A minibinder for the S4 domain of a tyrosine--tRNA ligase

The surface this binder covers is made mostly of β-strands, with leucine, isoleucine and aromatic side chains bordered by charged and polar residues. It belongs to the S4 RNA-binding domain of tyrosine--tRNA ligase from Ureaplasma parvum serovar 3. The 94-residue minibinder meets it with a strand, two helices and the adjoining loops. All structures and binding effects described here come from computation, not measurement.

Target sequence: IKIIDLLNLANISSSNRIARDFLNTGSILINDIKINDENFLVKKQDAINQKFSIIRKGKRNYFLILWN

Starting binder sequence: DNNGKPRAVASYEVRPETPDGIIADLIEAGRGIFDTLRALRALSLDDFRVLSAALRTIFRRTLKEFFPDVSLDEFDRRWDALEAALEAKVKADQ

Predicted starting complex, target first:
């Protein structure tokens, strides 16, 4: 899944434009890794225990992502 | 092992007013994450151990980002207590 699509799916962003702005400002980390490429593919195989991803938006907001 | 389709199941906010305040918020975020996953029946004991270690690392880095000179001892002490309490509950869930 593209990082843009994940951010929208999670309601972290409300539009592609907003998601791109978050990425371009360095506001998005996945499992403590900053992601600024809007075409980055987030994969289940890279998730914690292949089940969990933690997204940080900015300095304060954490989102728990569960992979099936 | 189906499609691996992700979903967002919870969100948490921390408000770093002081080192003691951010530590408290990070501990409660961790508790909330595990309580949510337990309620969803999505947390095996192995999942708990792996995720707890990862969250400790992520949250320690957040704490140092906000307060570079802070000692991690209080956070680690409270995280250890959280782990012990939750491990017992996760084992009971199995």
């Amino acid at each position: 899944i593209k990082i843009i699509d994940l951010l929208n799916l999670a309601n972290i962003s409300s539009s592609n434009r907003i998601a791109r702005d978050f990425l371009n400002t360095g506001s998005i980390l996945i499992n403590d890794i900053k992601i600024n490429d809007e075409n980055f593919l987030v994969k289940k195989q890279d998730a914690i225990n292949q089940k969990f991803s933690i997204i940080r938006k900015g300095k304060r907001n954490y989102f728990l992502i569960l992979w099936n | 092992d189906n499609n691996g389709k992700p979903r967002a199941v919870a969100s948490y906010e921390v408000r770093p007013e002081t080192p003691d305040g951010i530590i408290a918020d990070l501990i409660e975020a961790g508790r909330g994450i595990f309580d949510t996953l337990r309620a969803l029946r999505a947390l095996s004991l192995d999942d708990f151990r792996v995720l707890s270690a990862a969250l400790r690392t992520i949250f320690r880095r957040t704490l140092k980002e906000f307060f570079p000179d802070v000692s991690l001892d209080e956070f680690d002490r409270r995280w250890d207590a959280l782990e012990a309490a939750l491990e017992a509950k996760v084992k009971a869930d199995q």

Each design is made from, and compared with, the parent sequence, meaning the best binder so far. Mutations are always in the binder, and target residues are marked as such.

1. Q: Can you tell me whether the V14L design is predicted to bind less or more avidly than the parent sequence? A: About equally avidly, so the parent stays. In the loop after the binder's strand, leucine keeps valine's backbone hydrogen bond to target R60 and its contacts with target R60 and Y62. The extra carbon finds no new partner.

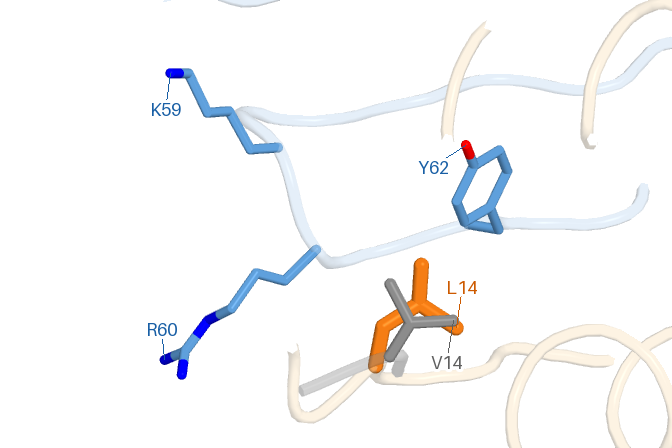
V14L beside target K59, R60 and Y62, with the old side chain gray, the new one orange and target residues blue. Here and below, any dashes link polar atoms that lie close in one sampled model; the description keeps to bonds found in a majority of the models.

2. Q: A colleague asks how Y12G with F66V compares with the parent sequence; what is your opinion? A: Predicted binding is comparable, and neither mutation is kept. Glycine in the strand loses the ring's packing against target Y62 but retains the backbone hydrogen bond, while valine in the second helix only grazes target K59. Binder P6 leaves target L6, and binder L26 now meets target Y62, which may partly compensate.

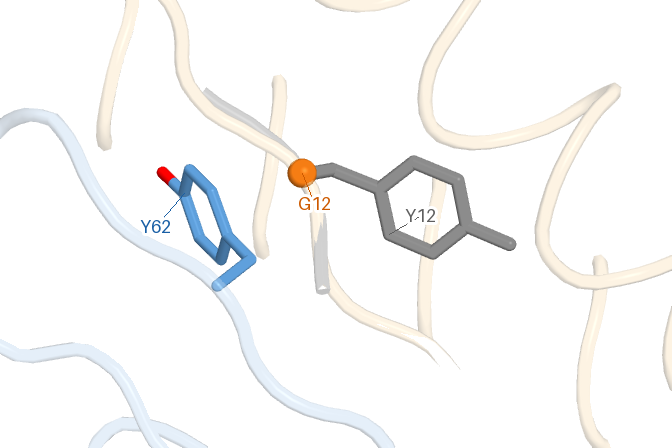
Y12G beside target Y62.

3. Q: Give a verdict on A42L: tighter, looser or the same binding? A: About the same, as modelled, so the parent sequence stands. This loop position touches target L66 with either side chain, while binder R7 loses its packing there. Extra hydrophobic bulk seems to offer no net benefit.

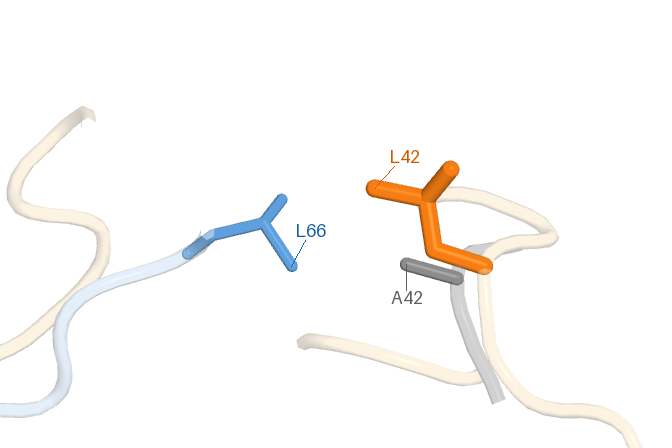
A42L next to target L66.

4. Q: Does S11L with V14W compromise recognition of the target? A: No, predicted recognition is essentially unaffected, and the parent sequence stays. Leucine in the strand lies against target F63, as serine does. Tryptophan trades the backbone bond to target R60 and the contact with target Y62 for packing and a hydrogen bond at target K59. Binder P6, I33 and A42 lose contact with target I1, L64 and L66, respectively. Gains and losses may cancel.

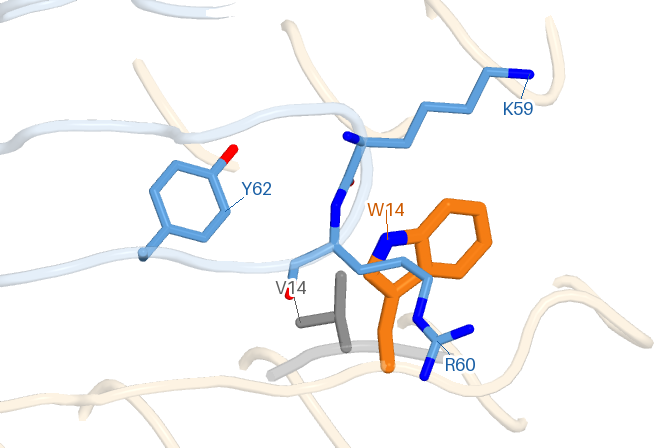
V14W with target K59, R60 and Y62.

5. Q: Does the S11V design bind more tightly than the parent sequence does? A: Yes, it is predicted to bind more tightly, and S11V is carried forward. Position 11 still rests on target F63, while binder L26 gains contact with target Y62 and binder F66 with target R56. Valine is β-branched and favors strands, so in this background it may steady the pairing while offering the aromatic ring a nonpolar neighbor.

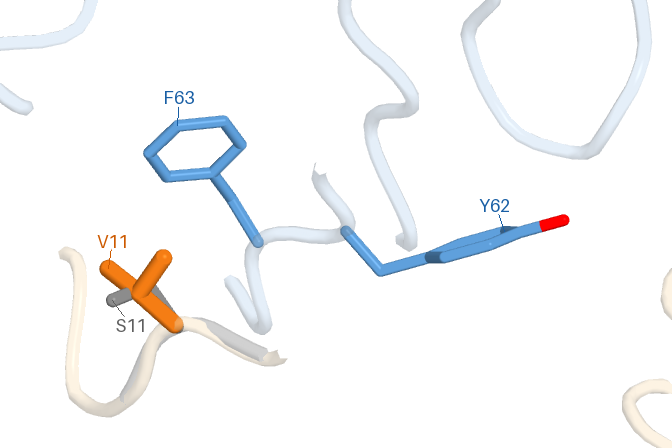
S11V beside target Y62 and F63.

6. Q: Estimate whether N2K with E13S improves, impairs or maintains binding. A: It is expected to maintain binding, and neither mutation is kept. Loop position 2 has no lasting contact with the target before or after. In the strand, serine exchanges glutamate's contact with target R60 for a hydrogen bond to target N61, and binder F66 leaves target R56. This looks like an even trade at a polar edge.

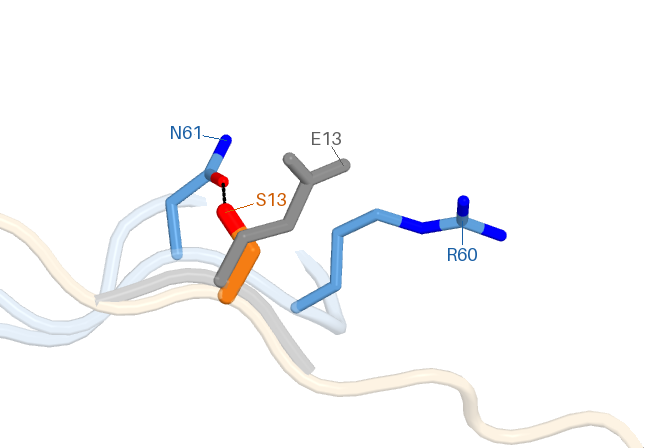
E13S near target R60 and N61.

7. Q: May I ask whether the design with R7I and L51V binds less or more avidly than the parent sequence? A: Less avidly, by prediction, so both mutations are dropped. Isoleucine keeps the strand's backbone bond to target L66 but loses arginine's packing there. In the second helix, leucine spans target I48 and F52, whereas the shorter valine reaches only F52. Binder P6 gains target L9, but binder D46 loses its hydrogen bond to target N49 and binder F66 leaves target R56. Thinner packing at either mutated site could be responsible.

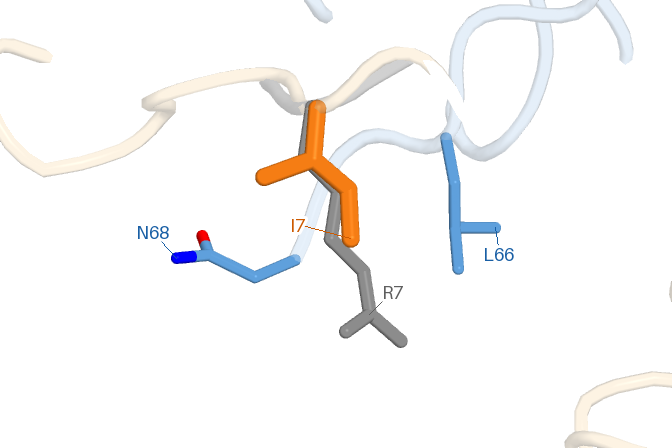
R7I with target L66 and N68.

8. Q: My colleague wonders whether L26Y with L51V binds more poorly or more strongly than the parent sequence; which is it? A: More poorly, as computed, and the parent stays. Tyrosine in the first helix touches target Y62 as leucine does, and valine again falls short of target I48. Binder V50 picks up that contact, but binder V14's packing and E17's salt bridge with target R60 disappear, as does binder I33's contact with target L64. L51V is common to this design and the previous one, which casts suspicion on it without isolating it.

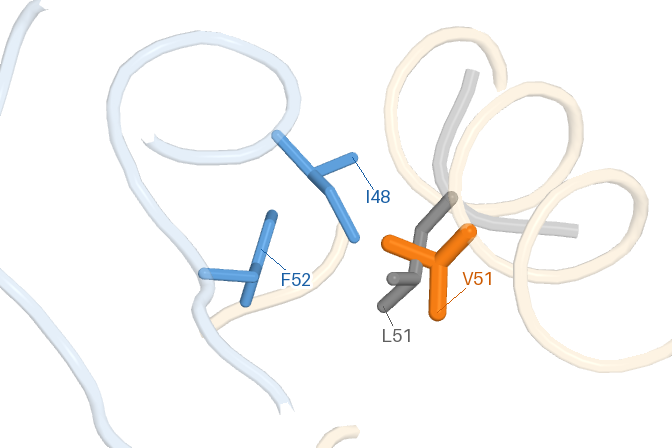
L51V beside target I48 and F52.

9. Q: What is the verdict on P16G with I33M: tighter, looser or the same binding? A: Tighter, as modelled, and both mutations join the parent sequence. Proline's packing against target R60 gives way to a backbone hydrogen bond from glycine, and binder V14 gains a similar bond. Methionine in the first helix keeps isoleucine's contact with target L64. Binder A10 and T62 gain packing with target L64 and Y62, respectively, while some contacts of binder R7, L26 and T62 lapse. A more flexible loop may fit better around target R60, though this design cannot separate the mutations.

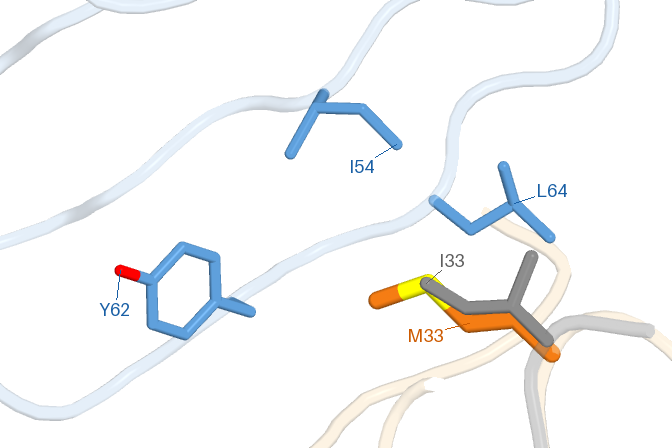
I33M with target I54, Y62 and L64.

10. Q: Does A10Y with V14L compromise recognition of the target? A: No, predicted recognition improves, and both mutations are carried forward. Tyrosine keeps alanine's backbone bond and packing with target L64, and leucine keeps valine's contacts with target R60 and Y62. Binder M33 now reaches target I54, and binder T62 hydrogen-bonds to target R56. V14L alone is neutral in an earlier parent, so tyrosine is the likelier contributor, perhaps by filling more space between the strand and the target's hydrophobic face.

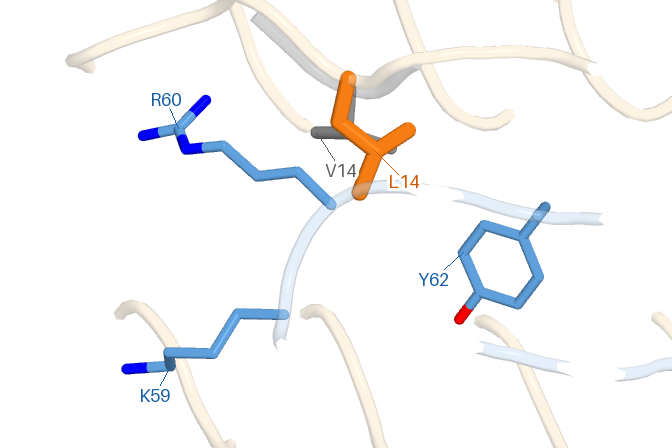
V14L near target K59, R60 and Y62.

11. Q: Does the A8Y design bind more tightly than the parent sequence does? A: No, it is predicted to bind far less tightly, so alanine stays. Either residue at this strand position touches target A10, in a helix, and binder R7 even regains packing with target L66. The contacts do not explain so large a drop; one possibility is too little room for a ring beside that helix.

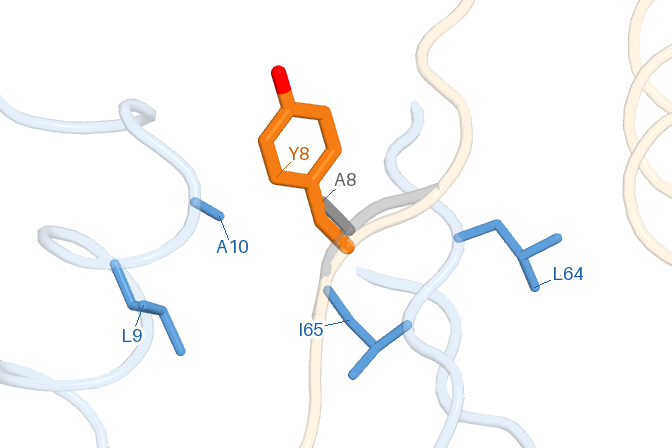
A8Y among target L9, A10, L64 and I65.

12. Q: Estimate whether Y12F improves, impairs or maintains binding. A: It likely maintains binding, by the prediction, and tyrosine stays. In this parent sequence, position 12 holds target Y62 through a backbone hydrogen bond, which phenylalanine also makes. The hydroxyl appears dispensable, consistent with the tolerance of glycine in design 2.

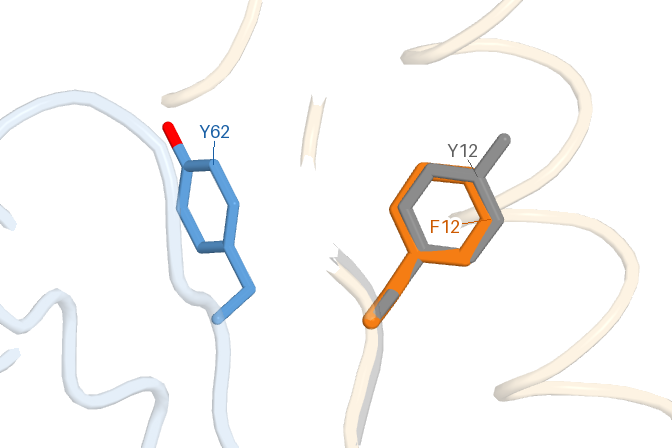
Y12F next to target Y62.

13. Q: Would you tell me whether the design with G4S and V9N binds less or more avidly than the parent sequence? A: Less avidly, as computed, so neither mutation is kept. Loop position 4 only brushes target N68 either way. Asparagine preserves the strand's backbone bond to target L64 and adds a hydrogen bond to the backbone of target L66, but loses valine's packing against these leucines. A polar amide probably suits this greasy patch poorly, although V9N is not tested alone.

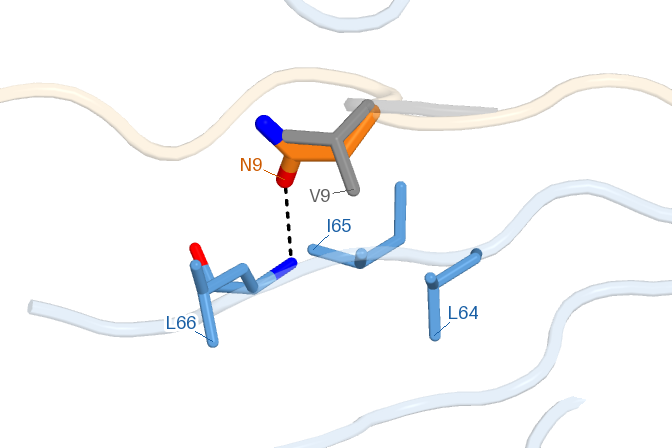
V9N with target L64, I65 and L66.

14. Q: A colleague would value your opinion: how does A8N with I58M compare with the parent sequence? A: Predicted binding is comparable, and the parent stays. Asparagine keeps the contact with target A10, hydrogen-bonds to its backbone and reaches target I65. Methionine in the second helix covers target N31, D32 and I54 just as isoleucine does, and binder M33 gains target Y62. The added contacts bring no evident benefit, but position 8 seems to accept a modest increase in size.

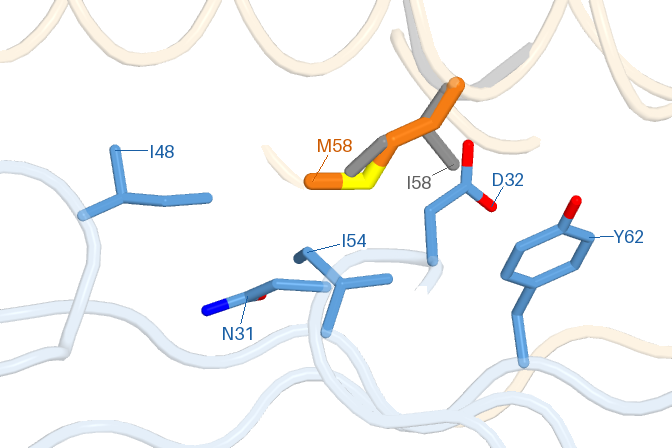
I58M among target N31, D32, I48, I54 and Y62.

15. Q: Give a verdict on M33I: tighter, looser or the same binding? A: About the same, as modelled, and methionine stays. Isoleucine retains target L64 and gives up target I54 at no apparent cost. This reversal suggests that P16G matters more to the gain in design 9, though the parent sequence now differs at positions 10 and 14.

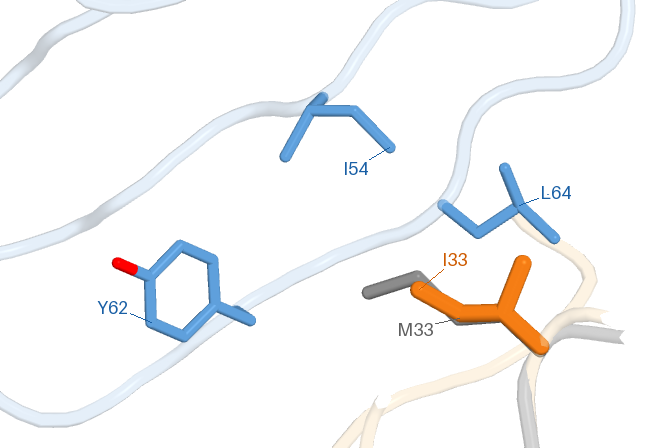
M33I beside target I54, Y62 and L64.

16. Q: Does D47M with L51R compromise recognition of the target? A: Yes, predicted recognition is severely compromised, and both mutations are dropped. In the second helix, aspartate hydrogen-bonds to target N49, forms a salt bridge with target K51 and touches target F52; methionine merely rests against target N49. Arginine keeps target F52 but loses target I48, putting a charge in a hydrophobic site. The strand pairing also changes, as binder V9 releases target L64 and binder A8 moves from target A10 to target L66. Either mutation, or both, could drive the disruption.

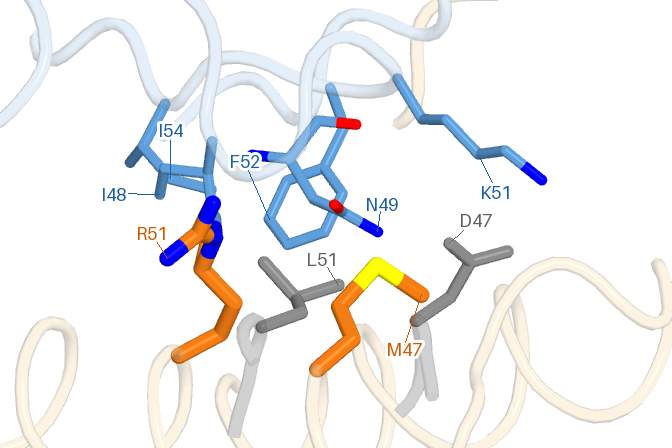
L51R and D47M with target I48, N49, K51, F52 and I54.

17. Q: Does the L26N design bind more tightly than the parent sequence does? A: No, it is predicted to bind less tightly, so leucine stays. Either residue makes only glancing contact with target Y62. Farther away, binder E65 loses its salt bridge to target R56 and binder F66 leaves target R60, while binder T62 and F67 gain packing nearby. Asparagine is polar and a poor helix former, so it may act indirectly by unsettling the binder's helices.

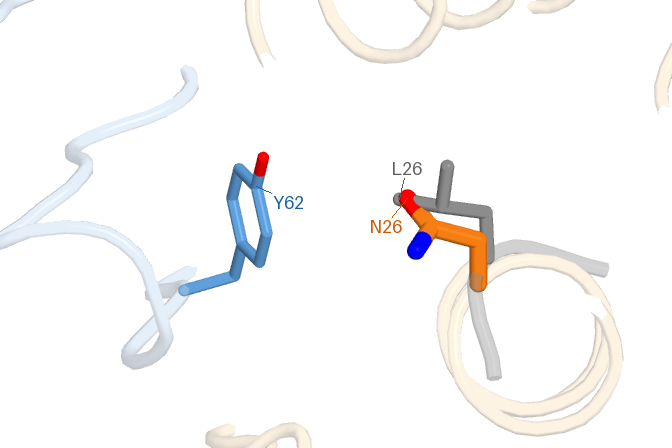
L26N near target Y62.

18. Q: Estimate whether V11S with I58M improves, impairs or maintains binding. A: It is expected to maintain binding, and the parent sequence stands. Serine still touches target F63, and methionine still meets target N31, D32 and I54. The contacts do not explain why undoing S11V has no clear cost. Valine's advantage may depend on the surrounding sequence, or methionine may offset its loss.

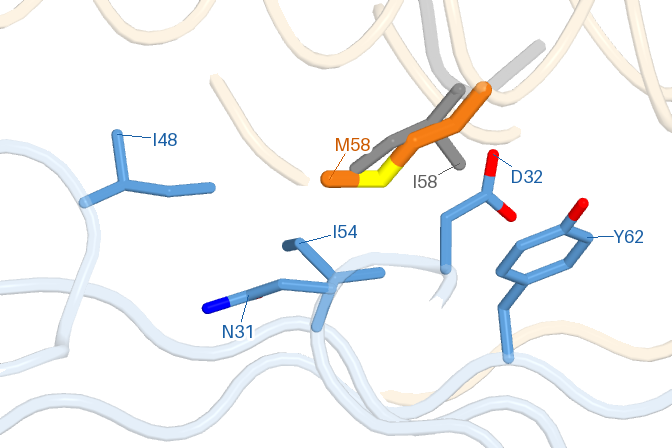
I58M with target N31, D32, I48, I54 and Y62.

19. Q: May I ask whether the design with Y12F and A42E binds less or more avidly than the parent sequence? A: About equally avidly, by prediction, so neither mutation is kept. Phenylalanine preserves the backbone bond to target Y62. Glutamate stays against target L66 and adds packing, a backbone hydrogen bond and a salt bridge with target K51. However, binder D47 loses its packing with that lysine and binder L37 leaves target L66, so the new contacts may simply replace old ones.

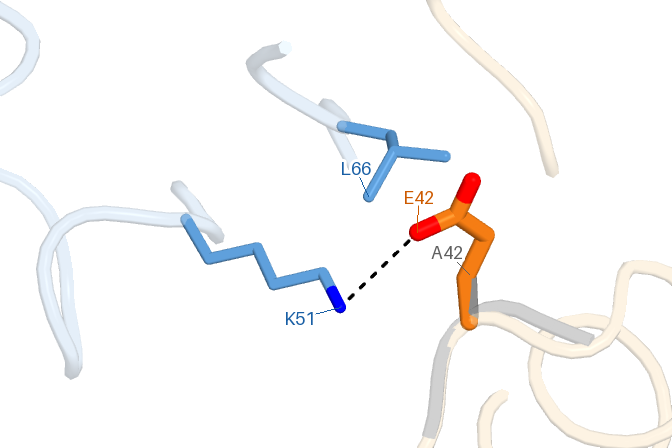
A42E beside target K51 and L66.

The best overall is design 10, which carries A10Y, S11V, V14L, P16G and I33M and is predicted to bind far better than the starting sequence.

Final binder sequence: DNNGKPRAVYVYELRGETPDGIIADLIEAGRGMFDTLRALRALSLDDFRVLSAALRTIFRRTLKEFFPDVSLDEFDRRWDALEAALEAKVKADQ

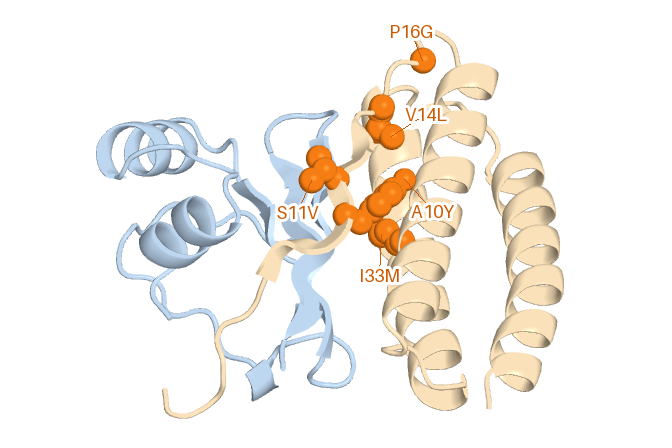
The whole final complex, with the target pale blue, the binder pale orange and the side chains that differ from the start as orange spheres.

The predictions favor a binder whose residues 7 to 14 pair, backbone to backbone, with target L66, L64, Y62 and R60. Along this stretch they favor a small residue at 8, a nonpolar one such as valine at 9, and probably tyrosine at 10 against target L64. Valine at 11 helps in at least one background, while the side chain at 12 seems to matter little. In the following loop, glycine at 16 appears to suit hydrogen bonding to target R60.

From the helices, the favored designs cover target I48, F52, I54, L64 and L66 with hydrophobic residues at 33, 37, 51, 55 and 58, and they keep leucine at both 26 and 51. Around this patch, binder D47, R61, E65 and E17 form salt bridges with target K51, D32, R56 and R60, respectively. The predictions disfavor tyrosine at 8 and asparagine at 26. On the evidence of paired mutations, they also disfavor a polar residue at 9, a shorter or charged one at 51, and loss of the aspartate at 47.